# Side-chain swaps in a minibinder against an Enterococcus DUF4352 protein

The starting design is a helical, 75-residue minibinder that lays its second and third helices against a DUF4352 domain-containing protein from Enterococcus.

Target sequence: MKKKLCYISLLATPFILAACSGSKSTTDSMNIQTSQKNTDDSKASETKFANYLEITPENLRTVVDGSNDKKQIVMIDIKAVNTSAEKTGIGAYDFRLKVKDKEVTPYENAENFGLDIESKKEAKGTLSFQIDKGEKEFTLSYNPHGKELASWKFNVN

Starting design: VEREMRRQIRRNERMLRKVRGPARESLRKQLQYVRYLFRRYQGTGKIELQLQFFRVAARLYRRLRQEYRRELAQQ

Here is the predicted structure of the unmutated complex.
């Protein structure tokens, strides 16, 4: 029996069923409306070194989730500079947003980034996280391999 | 599992070639993200990356088909 058939038939089928369940929310077709940023945290956060990258979160803002009036979208721009001699990857799924006792993965309906950064070059991407409205304290966690390598705390008013 | 992941990438690549309007660049970037998830899975073997890959790849395929159909209707 080929590994491919076993993996595809068994794993893909549960994954497809989970996607069908999630499709009831119609997040792919939902209208995400951008509203005015209401925070003044538009400047760069502290640059931290992790995984051979200098990582700087910038321009944190919150926007209305047009598809769900109980949620908001936290958007964070990421600048990453590769300080190594080798190509290094970075992507949205390397990050988590910690809110209270929960970790939130990137919002699947957003344009998530996945980039390879050449030696000594920089790349930019935008993170989006869907969280409950009214949350004002959260921590961005950089966790590319299952261990948190860097984090940044945010408090919006 | 990797062979099926490659098949999903190629399926999305074929559909992306059919999309010619202004949404194409955004959809291309989403395919770049799908490829990134695949590379992370190759490096770690983690089941959560596998699950995330298939979810995102399937969603991208739906978006590509929807956009292609919109473009055909506007011709």
């Amino acid at each position: 029996m080929k590994k491919k058939l076993c993996y595809i038939s068994l794993l893909a089928t549960p994954f497809i069923l989970a996607a069908c369940s999630g499709s009831k929310s119609t997040t792919d077709s939902m209208n995400i409306q951008t509203s005015q940023k209401n925070t003044d945290d538009s400047k760069a956060s502290e640059t931290k070194f992790a995984n051979y990258l200098e990582i700087t979160p910038e321009n944190l803002r919150t926007v209305v989730d047009g598809s769900n009036d109980k949620k908001q979208i936290v958007m964070i721009d990421i600048k990453a500079v590769n300080t190594s001699a080798e190509k290094t990857g970075i992507g949205a799924y390397d990050f988590r947003l910690k809110v209270k006792d929960k970790e939130v993965t990137p919002y699947e309906n957003a344009e998530n980034f996945g980039l390879d950064i050449e030696s000594k070059k920089e790349a930019k991407g935008t993170l989006s996280f869907q969280i409950d409205k009214g949350e004002k304290e959260f921590t961005l966690s950089y966790n590319p391999h299952g261990k948190e390598l860097a984090s940044w705390k945010f408090n919006v008013n | 599992v990797e062979r099926e992941m490659r098949r999903q990438i190629r399926r999305n690549e074929r559909m992306l070639r059919k999309v010619r309007g202004p949404a194409r660049e955004s959809l291309r970037k989403q395919l770049q993200y799908v490829r990134y998830l695949f590379r992370r899975y190759q490096g770690t073997g983690k089941i959560e990356l596998q699950l995330q890959f298939f979810r995102v790849a399937a969603r991208l395929y739906r978006r590509l088909r929807q956009e292609y159909r919109r473009e055909l209707a506007q011709q």

On binder helix 2, Tyr36 nestles among the target's Ile90, Gly91, Tyr93, Asp94 and Gly114, while Tyr33 rests on target loop residues Asn112 and Phe113. The binder's Leu37, Leu49 and Gln52 gather around target Tyr93, and its Arg39, Arg40 and Arg55 pair with the target's Asp116, Asp94 and Glu108, respectively.

All structures and outcomes here are computed predictions, untested by experiment. Each step makes one swap in the template, meaning the best binder so far.

## Step 1: Arginine in place of Tyr36

Q: Does arginine in place of Tyr36 gain or lose affinity for the target?

A: It loses a great deal of predicted affinity. The tyrosine packs into a broad patch and hydrogen-bonds to target Asp94 and the Gly91 backbone. With arginine, the binder cannot be placed reliably, which suggests that a flexible, charged chain is a poor substitute for the ring.

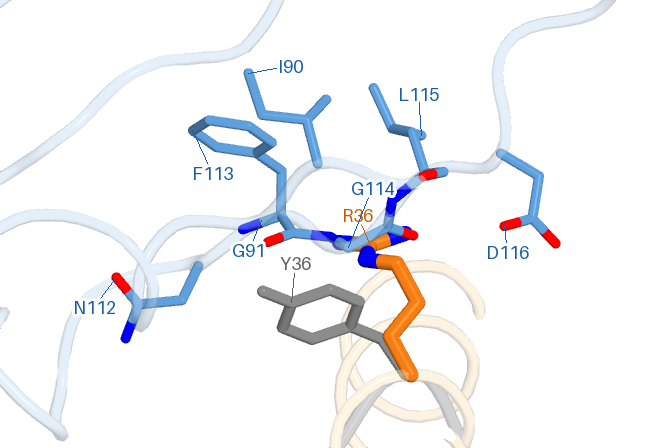
Arginine (orange) in place of Tyr36 (gray), overlaid on the earlier pose, with target residues including Ile90, Gly91 and Gly114 in blue. Throughout, dashed lines are the polar contacts of just the one model drawn; the discussion ignores those that don't recur across predictions.

## Step 2: Arginine in place of Ser26

Q: Does arginine in place of Ser26 make a stronger binder than the template, or a weaker one?

A: Neither; it is predicted to bind equivalently. On helix 2, serine only grazes target Glu111, whereas arginine packs against it and forms a salt bridge. The added pairing brings no clear benefit, so serine stays.

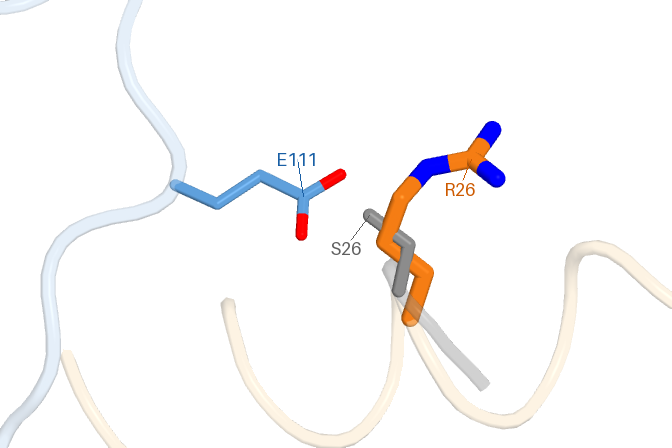
Arginine in place of Ser26, beside target Glu111.

## Step 3: Valine in place of Gln32

Q: I'm considering ordering the variant with valine in place of Gln32. Does it bind better or worse?

A: Worse; predicted binding drops. This helix 2 glutamine brushes target Gly114 and Leu115, while valine brushes only Gly114 and the binder shifts. Such faint contacts explain little, though valine's branched shape may suit the helix less well.

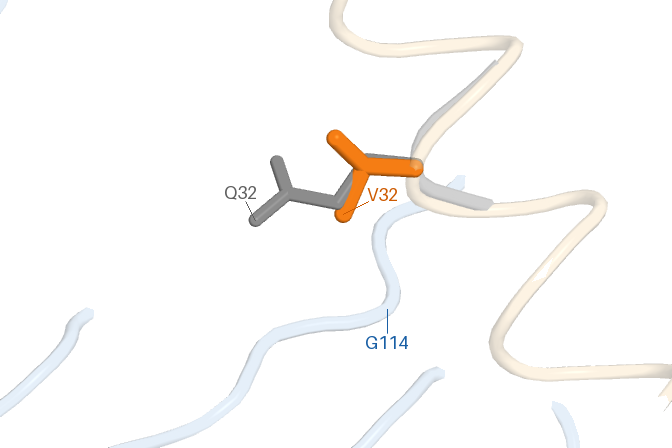
Valine in place of Gln32 near target Gly114, with the old binder overlaid on the new pose.

## Step 4: Asparagine in place of Arg40

Q: True or false: with asparagine in place of Arg40, the binder no longer binds as well as the template.

A: True, it is predicted to bind less well. Arginine reaches from helix 2 to form a salt bridge with target Asp94 and a hydrogen bond to the Gly89 backbone. Short, neutral asparagine makes neither and the pose moves, so reach and charge probably matter.

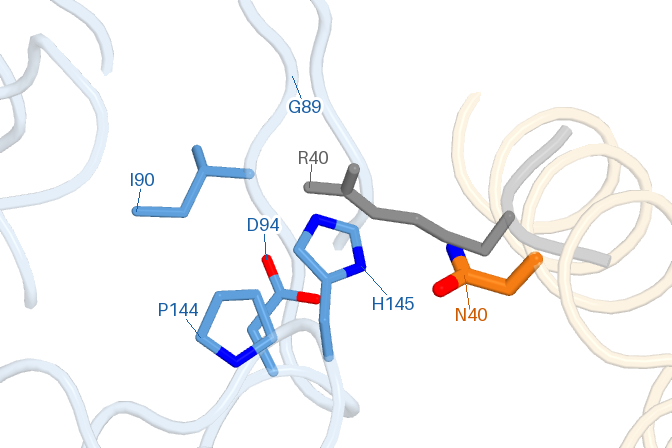
Asparagine in place of Arg40, with target Gly89, Asp94 and Pro144.

## Step 5: Valine in place of Glu48

Q: Is affinity gained or lost with valine in place of Glu48?

A: Neither; computed affinity is about the same. This helix 3 glutamate hardly reaches target Tyr93, and valine makes no lasting contact. The binder shifts and its Arg55 stops packing against target Glu108, at no evident cost. The starting design remains the template.

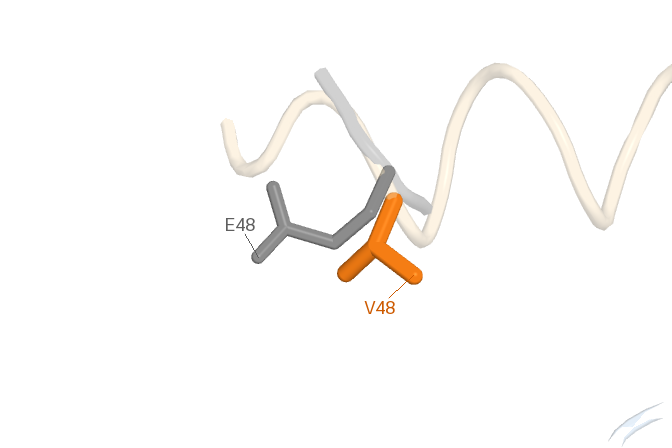
Valine in place of Glu48, with no target residue close enough to draw.

## Step 6: Arginine in place of Lys29

Q: Which describes the variant with arginine in place of Lys29: stronger or weaker?

A: Stronger, by prediction, and it becomes the template. Lysine finds no steady partner from this helix 2 site, but arginine lies against target Glu111 and forms a salt bridge. Both are positive, so arginine's longer reach and broader tip may be the difference. Elsewhere, binder Arg40 gains a hydrogen bond to the target backbone at Pro144, while binder Tyr36 loses its bond to Gly91.

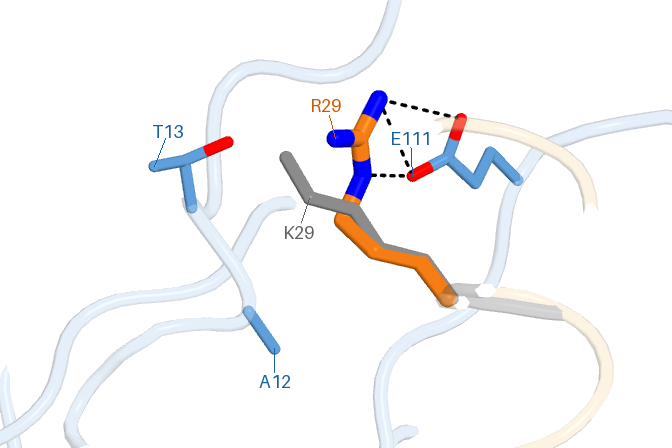
Arginine in place of Lys29, overlaid in the new pose, with target Ala12, Thr13 and Glu111.

## Step 7: Valine in place of Glu48, alongside Arg29

Q: Before I order it, does this template bind better or worse with valine in place of Glu48?

A: Neither, the prediction is about the same. The faint touch on target Tyr93 again disappears. As the pose shifts, binder Tyr36 gains hydrogen bonds to the target backbone, while the binder's Ser26, Arg29 and Gln52 lose polar contacts. These changes may offset each other, and the swap is not kept.

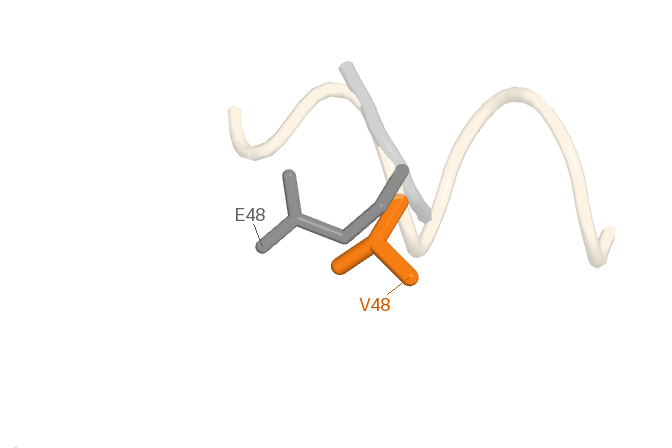
Valine in place of Glu48, overlaid in the new pose, with no target residue nearby.

## Step 8: Valine in place of Gln32, alongside Arg29

Q: True or false: valine in place of Gln32 weakens this template.

A: True, modelled binding falls again. The light contact with target Leu115 goes, although binder Tyr36 regains its bond to target Gly91. A loss in both backgrounds fits the idea that valine sits poorly in this helix.

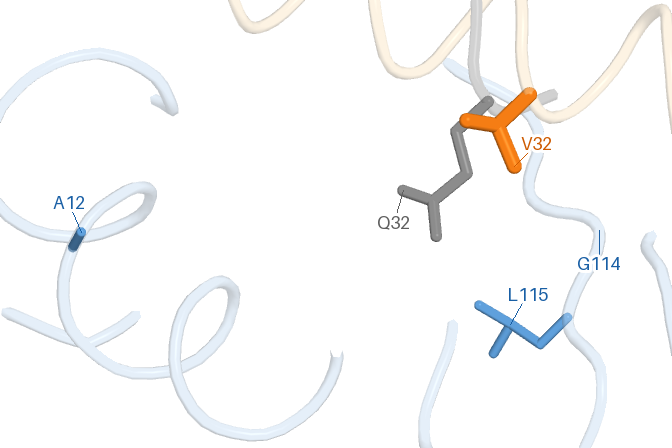
Valine in place of Gln32, with target Ala12, Gly114 and Leu115.

## Step 9: Phenylalanine in place of Tyr33

Q: Tell me whether phenylalanine in place of Tyr33 gains or loses affinity.

A: It loses predicted affinity by a wide margin. The ring still covers target Asn112 and Phe113 and now meets Tyr93 too. However, the pose changes, binder Leu49 leaves target Tyr93, and binder Gln52 loses its hydrogen bond to target Glu108. Tyrosine's hydroxyl may help seat the binder, though the contacts reveal no partner for it.

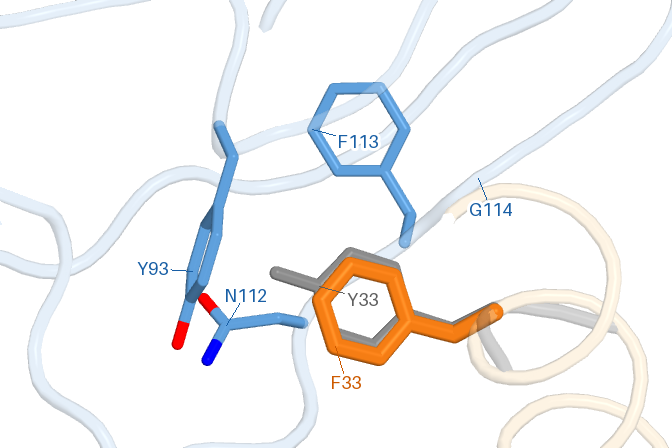
Phenylalanine in place of Tyr33, overlaid in the new pose, with target Tyr93, Asn112 and Phe113.

## Step 10: Leucine in place of Arg63

Q: Is the binder stronger or weaker with leucine in place of Arg63?

A: It is predicted to be stronger, and the swap joins the template. On helix 3, arginine only skims target Asn109 and leucine has no steady contact, so the benefit is probably indirect. Binder Arg59 trades target Glu108 for closer engagement with Asn109, and binder Tyr33 gains packing against target Ala92.

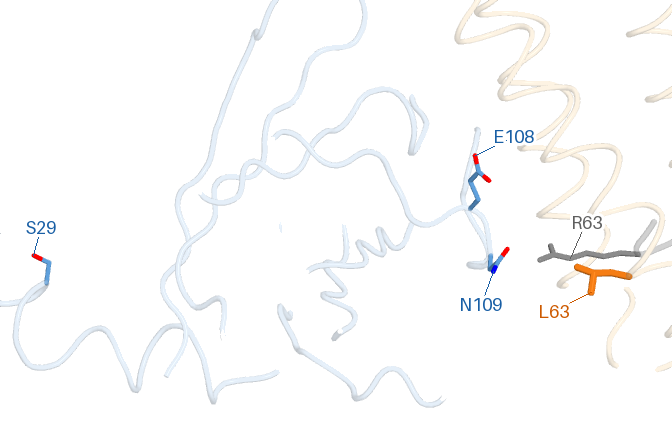
Leucine in place of Arg63, with target Ser29, Glu108 and Asn109.

## Step 11: Serine in place of Arg29

Q: If I order the variant with serine in place of Arg29, should I expect better or worse binding?

A: Worse; computed binding drops. Serine only grazes target Glu111 and Asn112, giving up arginine's packing and salt bridge. Together with the lysine comparison, this suggests that the position needs both charge and reach.

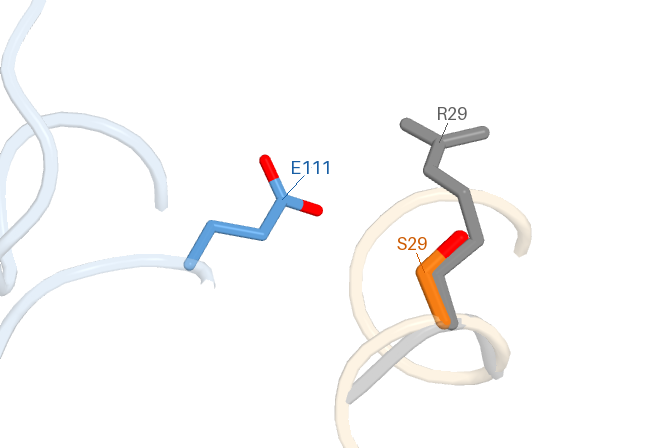
Serine in place of Arg29, overlaid in the new pose, beside target Glu111.

## Step 12: Tyrosine in place of Arg40

Q: True or false: with tyrosine in place of Arg40, the binder falls short of the template.

A: True, it is expected to bind less well. The salt bridge to target Asp94 disappears, the ring merely brushes target His145, and the binder shifts. Both small and large neutral replacements fare worse, which points to the positive charge.

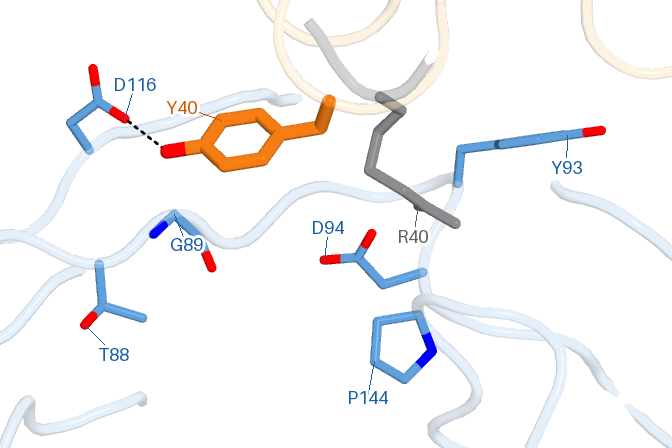
Tyrosine in place of Arg40, with target Gly89, Asp94 and Pro144.

## Step 13: Asparagine in place of Glu48

Q: Does affinity rise or fall with asparagine in place of Glu48?

A: Neither; predicted affinity is essentially unchanged. Glutamate lightly touches target Tyr93 and Arg96, and asparagine only Tyr93. The negative charge seems to contribute little at this edge of the interface, and the template stays as it is.

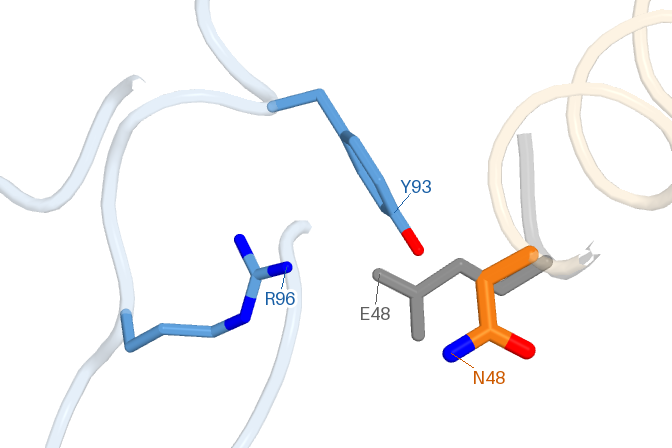
Asparagine in place of Glu48, with target Tyr93 and Arg96.

## Step 14: Aspartate in place of Tyr36

Q: Does aspartate in place of Tyr36 give a stronger binder or a weaker one?

A: A far weaker one, by prediction. In the template, tyrosine covers target Ile90, Gly91 and Gly114 and hydrogen-bonds to Asp94. The variant has no dependable pose. Aspartate is probably too small for this patch, and target Asp94 may repel it.

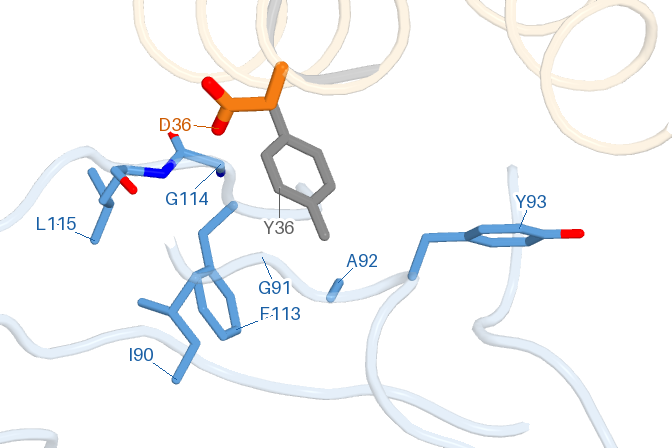
Aspartate in place of Tyr36, overlaid on the earlier pose, with target Ile90, Gly91, Tyr93 and Gly114.

## Step 15: Leucine in place of Gln52

Q: I'm weighing an order for leucine in place of Gln52. Is binding better or worse?

A: Better; predicted binding improves, and this becomes the template. Leucine gives up a hydrogen bond to target Glu108 but still packs from helix 3 against it and Tyr93. The binder resettles, its Tyr36 bonding to the target backbone at Gly91 and Tyr93 and its Val56 meeting Glu108. A nonpolar side chain plausibly suits the target's aromatic ring better.

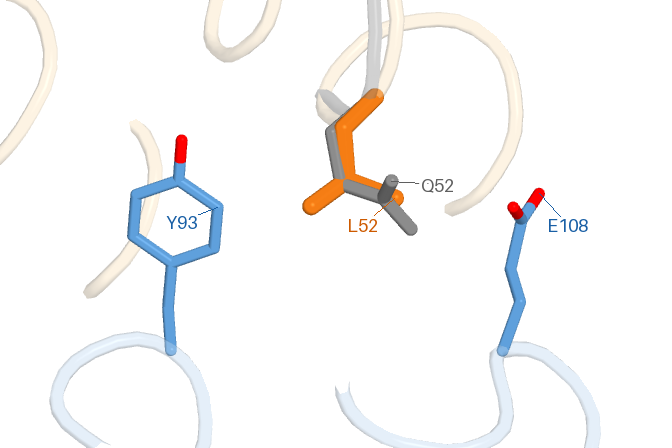
Leucine in place of Gln52, overlaid in the new pose, with target Tyr93 and Glu108.

## Step 16: Tryptophan in place of Tyr36

Q: True or false: with tryptophan in place of Tyr36, the binder no longer matches the template.

A: False; it is predicted to bind about as well. In a shifted pose, tryptophan covers the same target patch plus Leu115, without tyrosine's hydrogen bonds, and some packing elsewhere is lost. Given the arginine and aspartate results, a broad aromatic face appears to be the main need. Tyrosine stays.

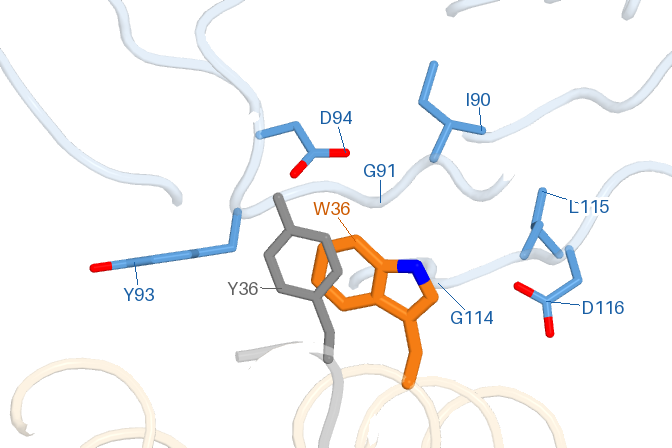
Tryptophan in place of Tyr36, with target Ile90, Gly91, Tyr93, Asp94, Gly114 and Leu115.

## The design and what the target wants

The best design carries arginine in place of Lys29, leucine in place of Gln52 and leucine in place of Arg63. It is predicted to bind far better than the start, with a confidently modelled interface.

Final design: VEREMRRQIRRNERMLRKVRGPARESLRRQLQYVRYLFRRYQGTGKIELQLLFFRVAARLYRLLRQEYRRELAQQ

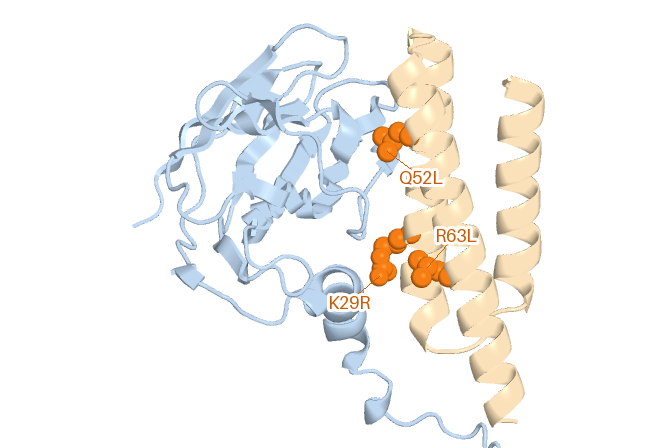
The final complex, with the target pale blue, the binder pale orange and the changed side chains as orange spheres.

The predictions favor an aromatic core on binder helix 2: tyrosine or tryptophan at 36, over target Gly91 and Gly114, and tyrosine at 33, against target Asn112 and Phe113. Around it they favor arginine at 29 and 40, facing target Glu111 and Asp94. On helix 3 they favor leucine at 52, beside target Tyr93, and at 63, just off the interface. The binder's Leu37, Leu49, Arg39, Arg55 and Arg59 also make contacts, but no swap tests them.

The swaps to avoid, by these predictions, are charged residues at binder position 36, phenylalanine at 33, valine at 32, and neutral replacements at 29 or 40. Position 48 tolerates valine and asparagine, and an extra salt bridge from position 26 offers no clear gain.